Engineer: The site includes a tryptophan in a loop between a helix and a strand. It belongs to our target, the transcription-repair coupling factor from Spirosoma, possibly just one domain of it.

The target sequence is MFVHTVFFWLRHPESQDDHQALRAGLEGLKSITDITTAYVGTPAETRRPVIDHSYDFALTLVFADKAAHDAYQVHPGHLAFVDKCSHLWERVQIYDAVS

The starting binder, a nanobody, is EVQLVESGGGLVQPGGSLRLSCAASGFPSPNPRMAWFRQAPGKEREFVAESRRLVPIEYGASVVGRFTMSRDDSKNTVYLQMNSLRAEDTAVYYCAADLVPAGRDLVDYWGQGTLVTVSS

Co-folded model of the target and the binder:
């Protein structure tokens, strides 16, 4: 399994239009067939010093292997998402893990 | 394979101008984030300018008003017009790109650099 986890910080976190646009874009990624499992979320209501809740969205994508992940990265749906939505965020943090 | 090729560097007198080019290849559509950085001898790499889709071009404080970045999407090429050059602009200038912009100073791909020397 290849797990691709992405955290997004909006350029304008006070903008509900931007929040809705990024959510719609992220939900649209779920239709890409290379993805085994997908979750779109926001920070949970947990507050411990070790918990970073400063992001606006979390995306978790599970792939069968690295090849499926690499195919997703160049998939037209993913490229369209980046083209349409990348202006909405100021920062992204990515963690890739294998099992 | 992604490749970034800078050109246009050289020796120029203070107050002069140069135009740098960076040709990008190997990127899938759509239009990647493109940026210019520079590194003067003994200094850390410094942000110069950045072009992101649907975001106004941003400049580093030390070059704003003197440098102009532009982009030719039909050729996957970005330019840096450098005017009113000063000795402190002497550096190796790097083209940078990434498909998914992650932050101003976070870069997936670097060019090899082109040297600009501003000297009498």

How do they meet?

Analyst: The structures and binding outcomes here are all computed predictions, not measurements. Numbering runs sequentially along each chain, with no antibody scheme. The tryptophan is the target's Trp89, whose backbone hydrogen bonds to the binder's Arg52 in CDR2 and Pro101 in CDR3. CDR2 also meets the target's Arg11, Asp83, Ser86 and His87, while CDR3 reaches along the helix to the strand at Val92. Each variant is built on, and compared with, the best design so far, called the reference.

Engineer: Take L54G with V55E. The binder's Leu54 rests on the target's His87, and Val55 on both His87 and Arg11. What happens?

Analyst: The variant ranks far lower, with no reliable binding pose. Glutamate might seem a natural partner for the target's Arg11, but the pair removes two nonpolar contacts with His87, which probably costs more than any charge attraction returns.

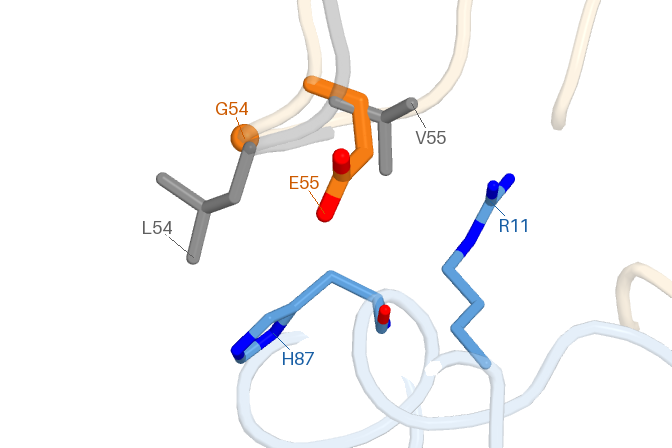
L54G and V55E beside Arg11 and His87, with old side chains gray, new ones orange and target residues blue. Only one of the repeated predictions is pictured each time, with dashes for its possible hydrogen bonds; some don't hold up in repeat predictions, and the text doesn't count them.

Engineer: What about P28L, L54Y and L99K? Besides Leu54 on His87, the binder's Pro28 grazes the target's Val74 and Leu79, and Leu99 grazes Leu79 and Val82.

Analyst: Together they are predicted to diminish binding sharply, and the placement becomes uncertain. Lysine brings charge to a greasy helix face and tyrosine adds bulk, but neither can be singled out.

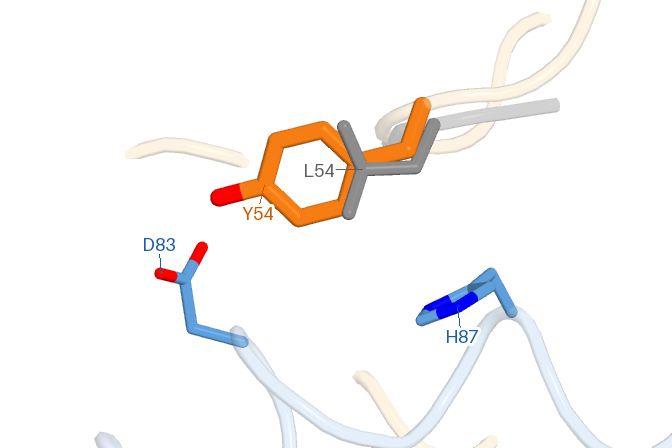
L54Y near the target's Asp83 and His87, overlaid on the reference pose.

Engineer: And R53H? The binder's Arg53 lies against the target's Asp83, forming a salt bridge and a hydrogen bond to its backbone.

Analyst: This ranks higher and becomes the reference. Histidine keeps the packing on Asp83 but loses both polar links, so the contacts don't explain the gain. Perhaps a compact ring is easier to seat than a long, flexible chain.

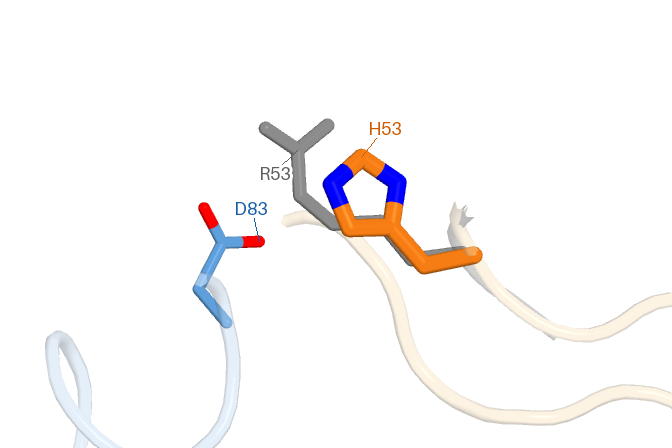
R53H beside the target's Asp83.

Engineer: How do P30R and L54D fare? Pro30, in CDR1, has no consistent partner, and Leu54 sits on the target's His87.

Analyst: The pair ranks lower. Arg30 forms a salt bridge with the target's Asp83, and Asp54 still touches His87. The new bridge may not repay the loss of leucine's nonpolar surface or proline's rigidity.

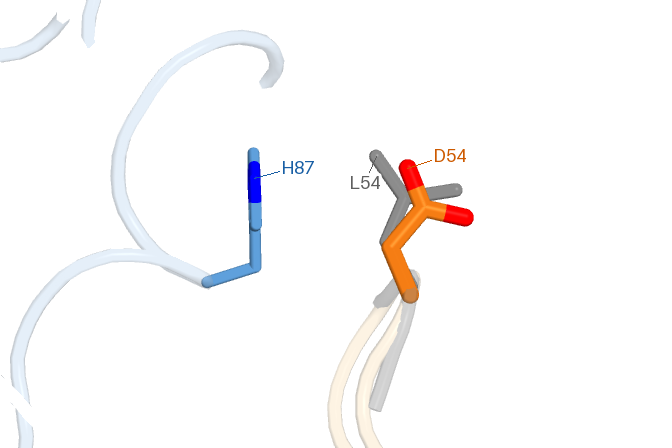
L54D against the target's His87.

Engineer: What does V100I do? The binder's Val100 leans on the target's Val82.

Analyst: The ranking is essentially unchanged, so the change isn't kept. Isoleucine meets the same Val82, and both side chains are branched and nonpolar, which presumably makes them similarly suitable.

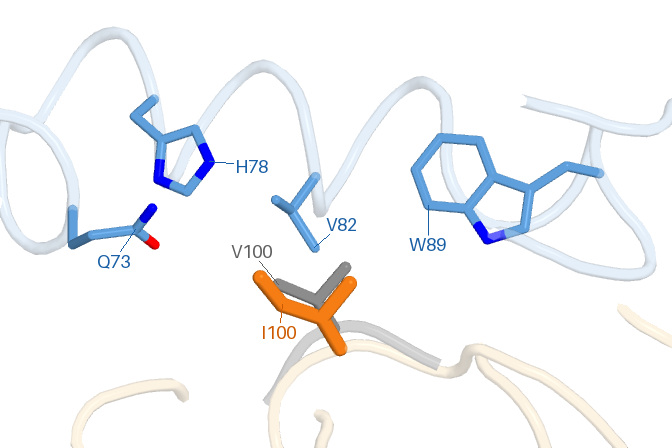
V100I among the target's Gln73, His78, Val82 and Trp89.

Engineer: Suppose V100I comes with V55L, where the binder's valine touches the target's Arg11 and His87.

Analyst: That is predicted to boost binding, and both changes enter the reference. Leu55 and Ile100 keep the same partners. Elsewhere, the binder's His53 gains a hydrogen bond to Asp83, and its Ala102 now packs against Val92. Since V100I alone is neutral, leucine is the likelier contributor, perhaps by reaching farther across the histidine ring and the arginine's hydrocarbon stem.

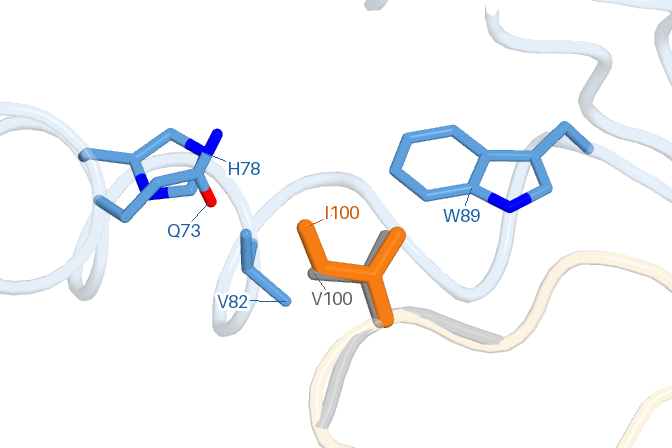
V100I with the target's Gln73, His78, Val82 and Trp89 around it.

Engineer: Consider M34R, L55V and A102S. Met34 has no stable target contact, Leu55 covers Arg11 and His87, and Ala102 both packs on the target's Val92 and shares a backbone hydrogen bond with it.

Analyst: This variant falls far lower. Arg34 finds no partner, Val55 retains its contacts, and Ser102 keeps the backbone bond but loses the packing. That loss and the shorter side chain at 55 may both matter, and arginine could disturb the nanobody's own structure.

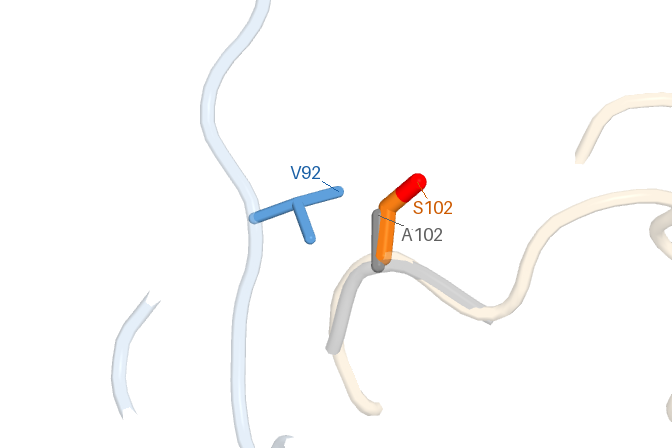
A102S next to the target's Val92.

Engineer: What about A102S with G103R? Ala102 sits against the target's Val92, and Gly103 only brushes Glu90.

Analyst: Predicted binding diminishes greatly, and no convincing pose emerges. Changing two adjacent small residues may unsettle the stretch of CDR3 that meets the target's strand.

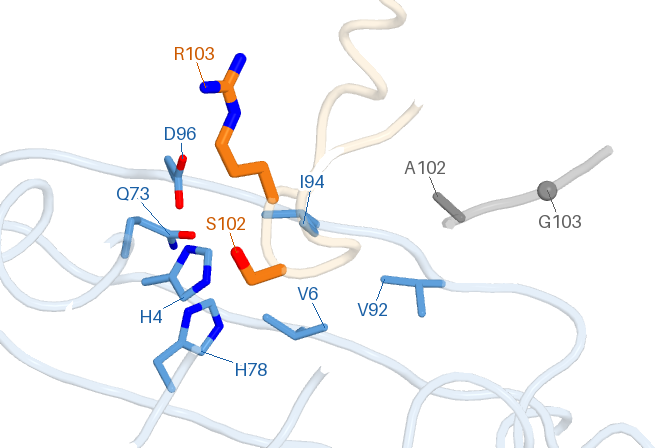
A102S and G103R overlaid on the reference pose, with target residues including His78, Val92 and Ile94.

Engineer: And G103R alone, replacing that glycine near the target's Glu90?

Analyst: It also ranks far lower, without a dependable pose. Glycine allows backbone angles that other residues find costly, and this loop may need them in its present setting. The target's Arg91 could also repel the added charge.

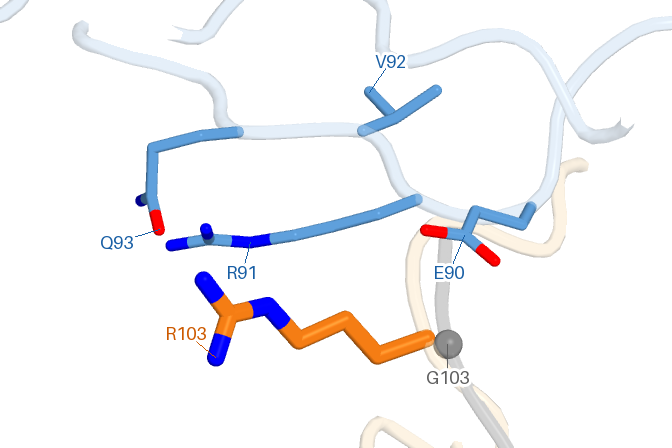
G103R overlaid on the reference pose beside the target's Glu90, Arg91, Val92 and Gln93.

Engineer: How about A102S alone, at the alanine touching the target's Val92?

Analyst: It ranks lower. The backbone hydrogen bond survives, but the packing disappears. In this version of the loop, a methyl group seems a better neighbor for valine than a polar hydroxyl.

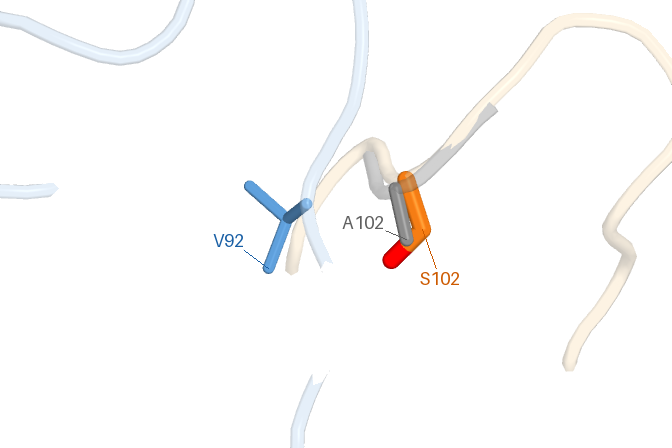
A102S alongside the target's Val92.

Engineer: Take G103R with V107F. Gly103 skims the target's Glu90, while Val107, later in CDR3, makes no lasting target contact.

Analyst: The pair ranks about level, and the reference stays. Arg103 lightly touches the target's Arg91, Phe107 stays off the target, and the binder's Glu58 loses a salt bridge with Arg11. Still, phenylalanine offsets the large penalty of G103R alone, possibly by supporting the loop from within the nanobody.

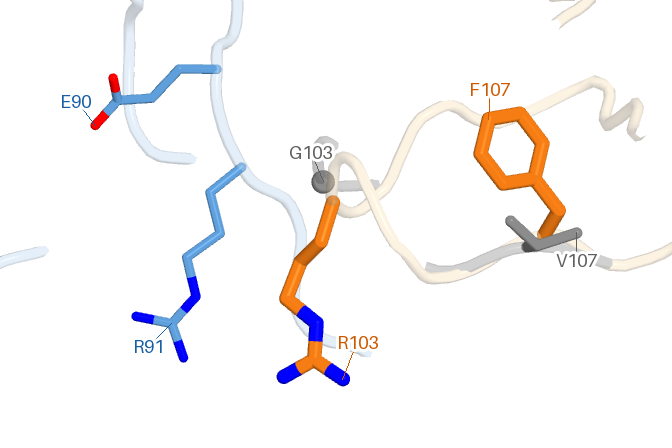
G103R and V107F, with the target's Glu90 and Arg91.

Engineer: What of P30Q, A102S and G103R? Pro30 has no regular partner, and the other two adjoin the target's Val92 and Glu90.

Analyst: They rank far lower, with the docking unresolved. The two CDR3 changes already do that together, so all we learn is that glutamine doesn't rescue them.

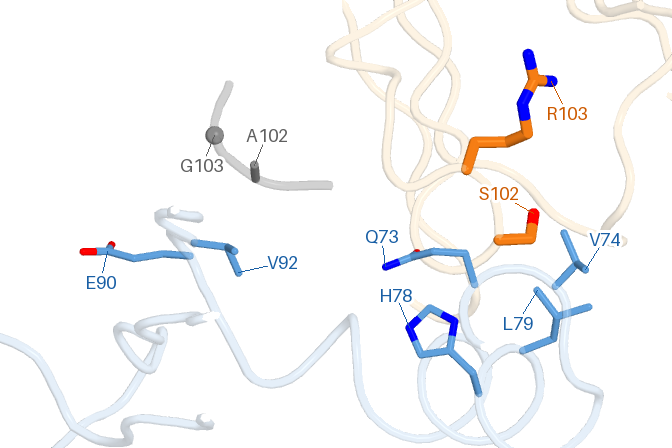
A102S and G103R overlaid on the reference pose, with target residues including Glu90 and Val92.

Engineer: And L55V, L99R and I100L? Leu55 lies on the target's Arg11 and His87, Leu99 just reaches Val82, and Ile100 packs against it.

Analyst: A steep drop in binding is predicted, and no pose can be trusted. Arginine beside the nonpolar Val82 is a plausible cause, though the other two changes also reshape packing surfaces.

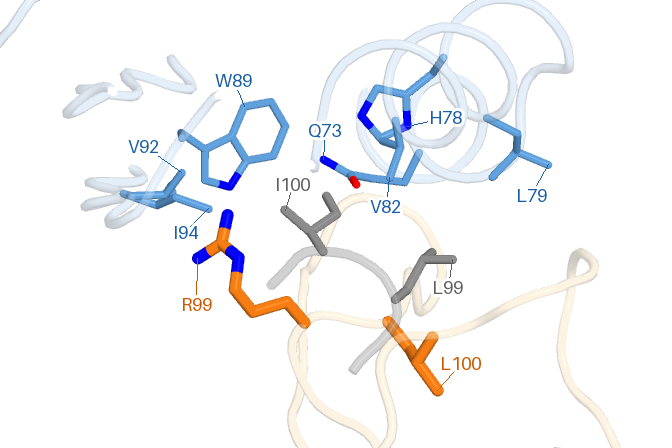
L99R and I100L overlaid on the reference pose near the target's Leu79, Val82 and Trp89.

Engineer: How does L55Q with A102M do? The old residues touch the target's Arg11 and His87, and its Val92, respectively.

Analyst: It lands far lower and lacks a well-defined pose. Glutamine makes a nonpolar contact polar, and methionine may be too long to fit where the two backbones meet. This variant can't separate those effects.

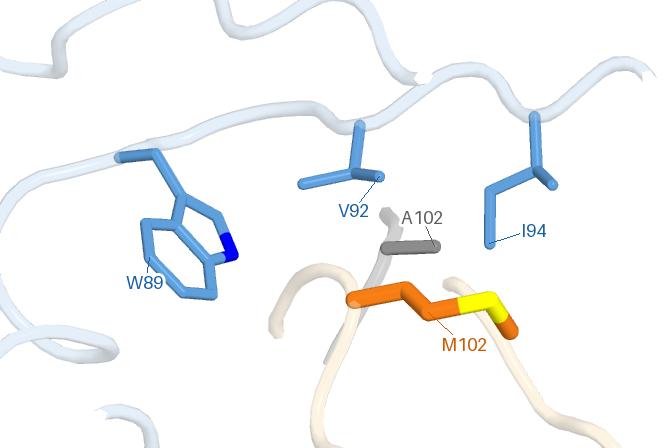
A102M near the target's Trp89, Val92 and Ile94.

Engineer: Consider P101Y, A102S and G103D. Pro101 rests on the target's Ser86 and bonds through its backbone to Trp89, with the next two residues by Val92 and Glu90.

Analyst: These are predicted to diminish binding severely. Tyr101 still touches Ser86, but the Trp89 bond is gone. Ser102 keeps only its backbone bond, and Asp103 has no steady partner. The binder's His53 gains a bond to the backbone of Asp83, which apparently can't compensate. Replacing both proline and glycine probably alters the loop's shape.

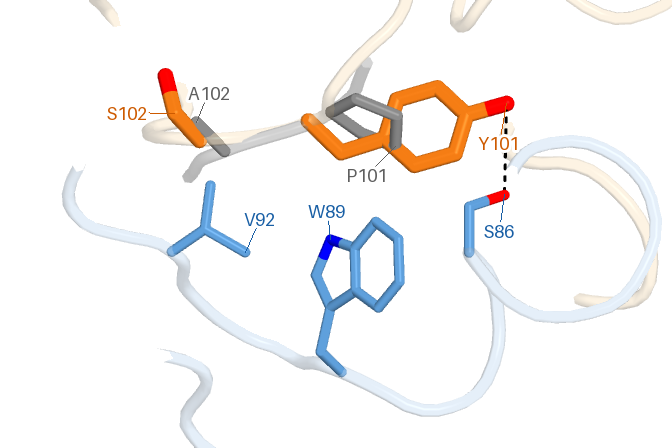
P101Y and A102S facing the target's Ser86, Trp89 and Val92.

Engineer: What about P30Q with G103R, one position without a steady contact and one at the edge of the target's Glu90?

Analyst: The variant ranks far lower, and its position on the target is uncertain. G103R alone behaves the same way, so glutamine's own effect stays hidden.

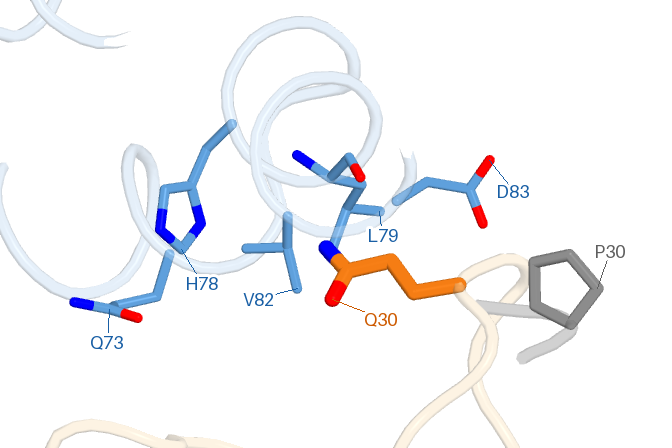
P30Q overlaid on the reference pose near the target's Leu79, Val82 and Asp83.

Engineer: And S29N with G103K? The binder's Ser29 grazes the target's Leu79, as Gly103 does Glu90.

Analyst: Again the ranking is far lower, with no credible pose. Lysine may share arginine's difficulty in a loop that still has Val107, although asparagine could contribute too.

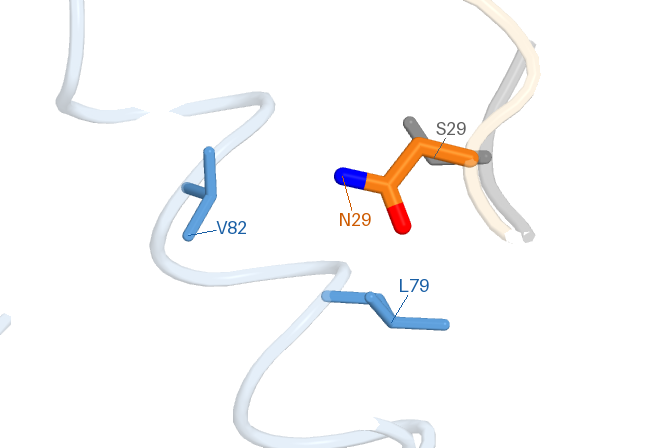
S29N overlaid on the reference pose beside the target's Leu79 and Val82.

Engineer: What does L55Q do by itself, at the leucine covering the target's Arg11 and His87?

Analyst: It is predicted to diminish binding drastically, leaving no reliable pose. Glutamine is roughly leucine's size, so polarity is the likely problem. That fits the earlier variants carrying glutamate or glutamine here, and it means A102M need not be responsible for its variant's drop.

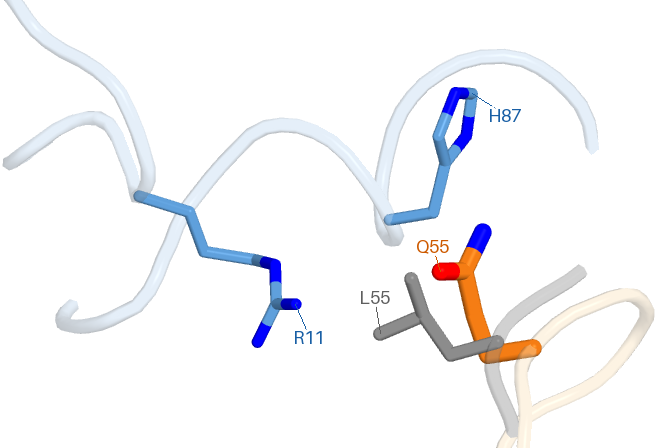
L55Q overlaid on the reference pose at the target's Arg11 and His87.

Engineer: How about A102S, G103R and V107F together? Ala102 bonds to and packs on the target's Val92, Gly103 brushes Glu90, and Val107 has no steady partner.

Analyst: This ranks higher and becomes the reference. Ser102 hydrogen bonds to the backbone of Val92, and Arg103 packs against the target's Arg91 despite their like charges, as stacked arginines can. The binder's Leu99 settles onto Val82, while its Glu58 loses the salt bridge with Arg11. Phe107 still makes no steady target contact, yet without it the other two changes rank far lower. It may support a loop shape in which serine and arginine become useful.

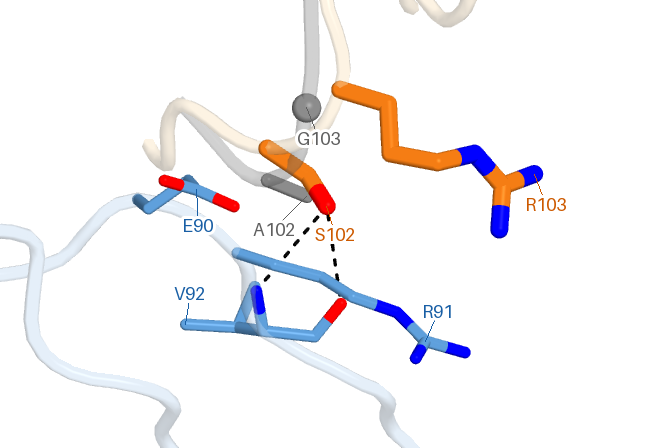
A102S and G103R beside the target's Glu90, Arg91 and Val92.

Engineer: Which design is best overall?

Analyst: That one, carrying R53H, V55L, V100I, A102S, G103R and V107F. It ranks far higher than the start, though its predicted interface is only moderately confident.

Its sequence is EVQLVESGGGLVQPGGSLRLSCAASGFPSPNPRMAWFRQAPGKEREFVAESRHLLPIEYGASVVGRFTMSRDDSKNTVYLQMNSLRAEDTAVYYCAADLIPSRRDLFDYWGQGTLVTVSS

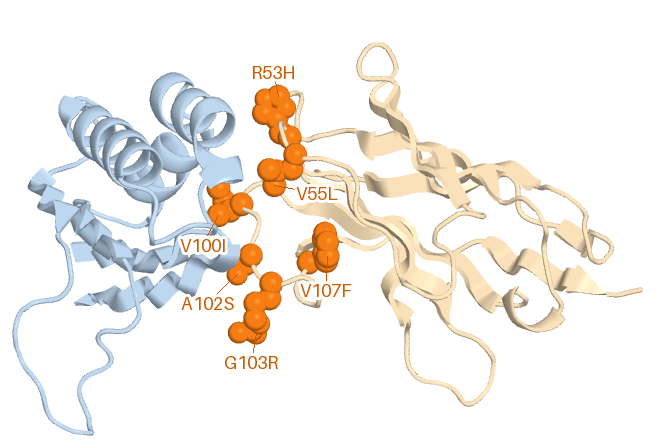
The whole final complex, with the target pale blue, the binder pale orange and side chains that differ from the start as orange spheres.

Engineer: So what does this target want from a binder?

Analyst: The predictions favor nonpolar cover for the target's helix and its neighboring Arg11. That means leucine at binder positions 54 and 55 over His87, Leu99 and either isoleucine or valine at 100 against Val82, and Pro28 on Leu79. The clearest thing to avoid is a polar side chain at 55. Variants with a charge at 54 or 99 also rank lower, though always alongside other changes.

Polar contacts hold the rest of the modelled interface. At the target's Asp83, histidine is favored over arginine at binder position 53, and the binder's Asn31 adds a hydrogen bond. Arg52 bonds to the backbones of the target's Ser86 and Trp89 despite lying near Arg11, and Pro101 also holds Trp89. A possible salt bridge is not enough reason to choose a residue here.

Along the target's strand, the predictions favor a small residue at binder position 102 that can hydrogen bond to Val92. With Val107, they prefer Ala102 and Gly103. The best-ranked arrangement is Ser102 and Arg103 supported by Phe107, so treat those three as a unit and avoid introducing the serine or arginine alone.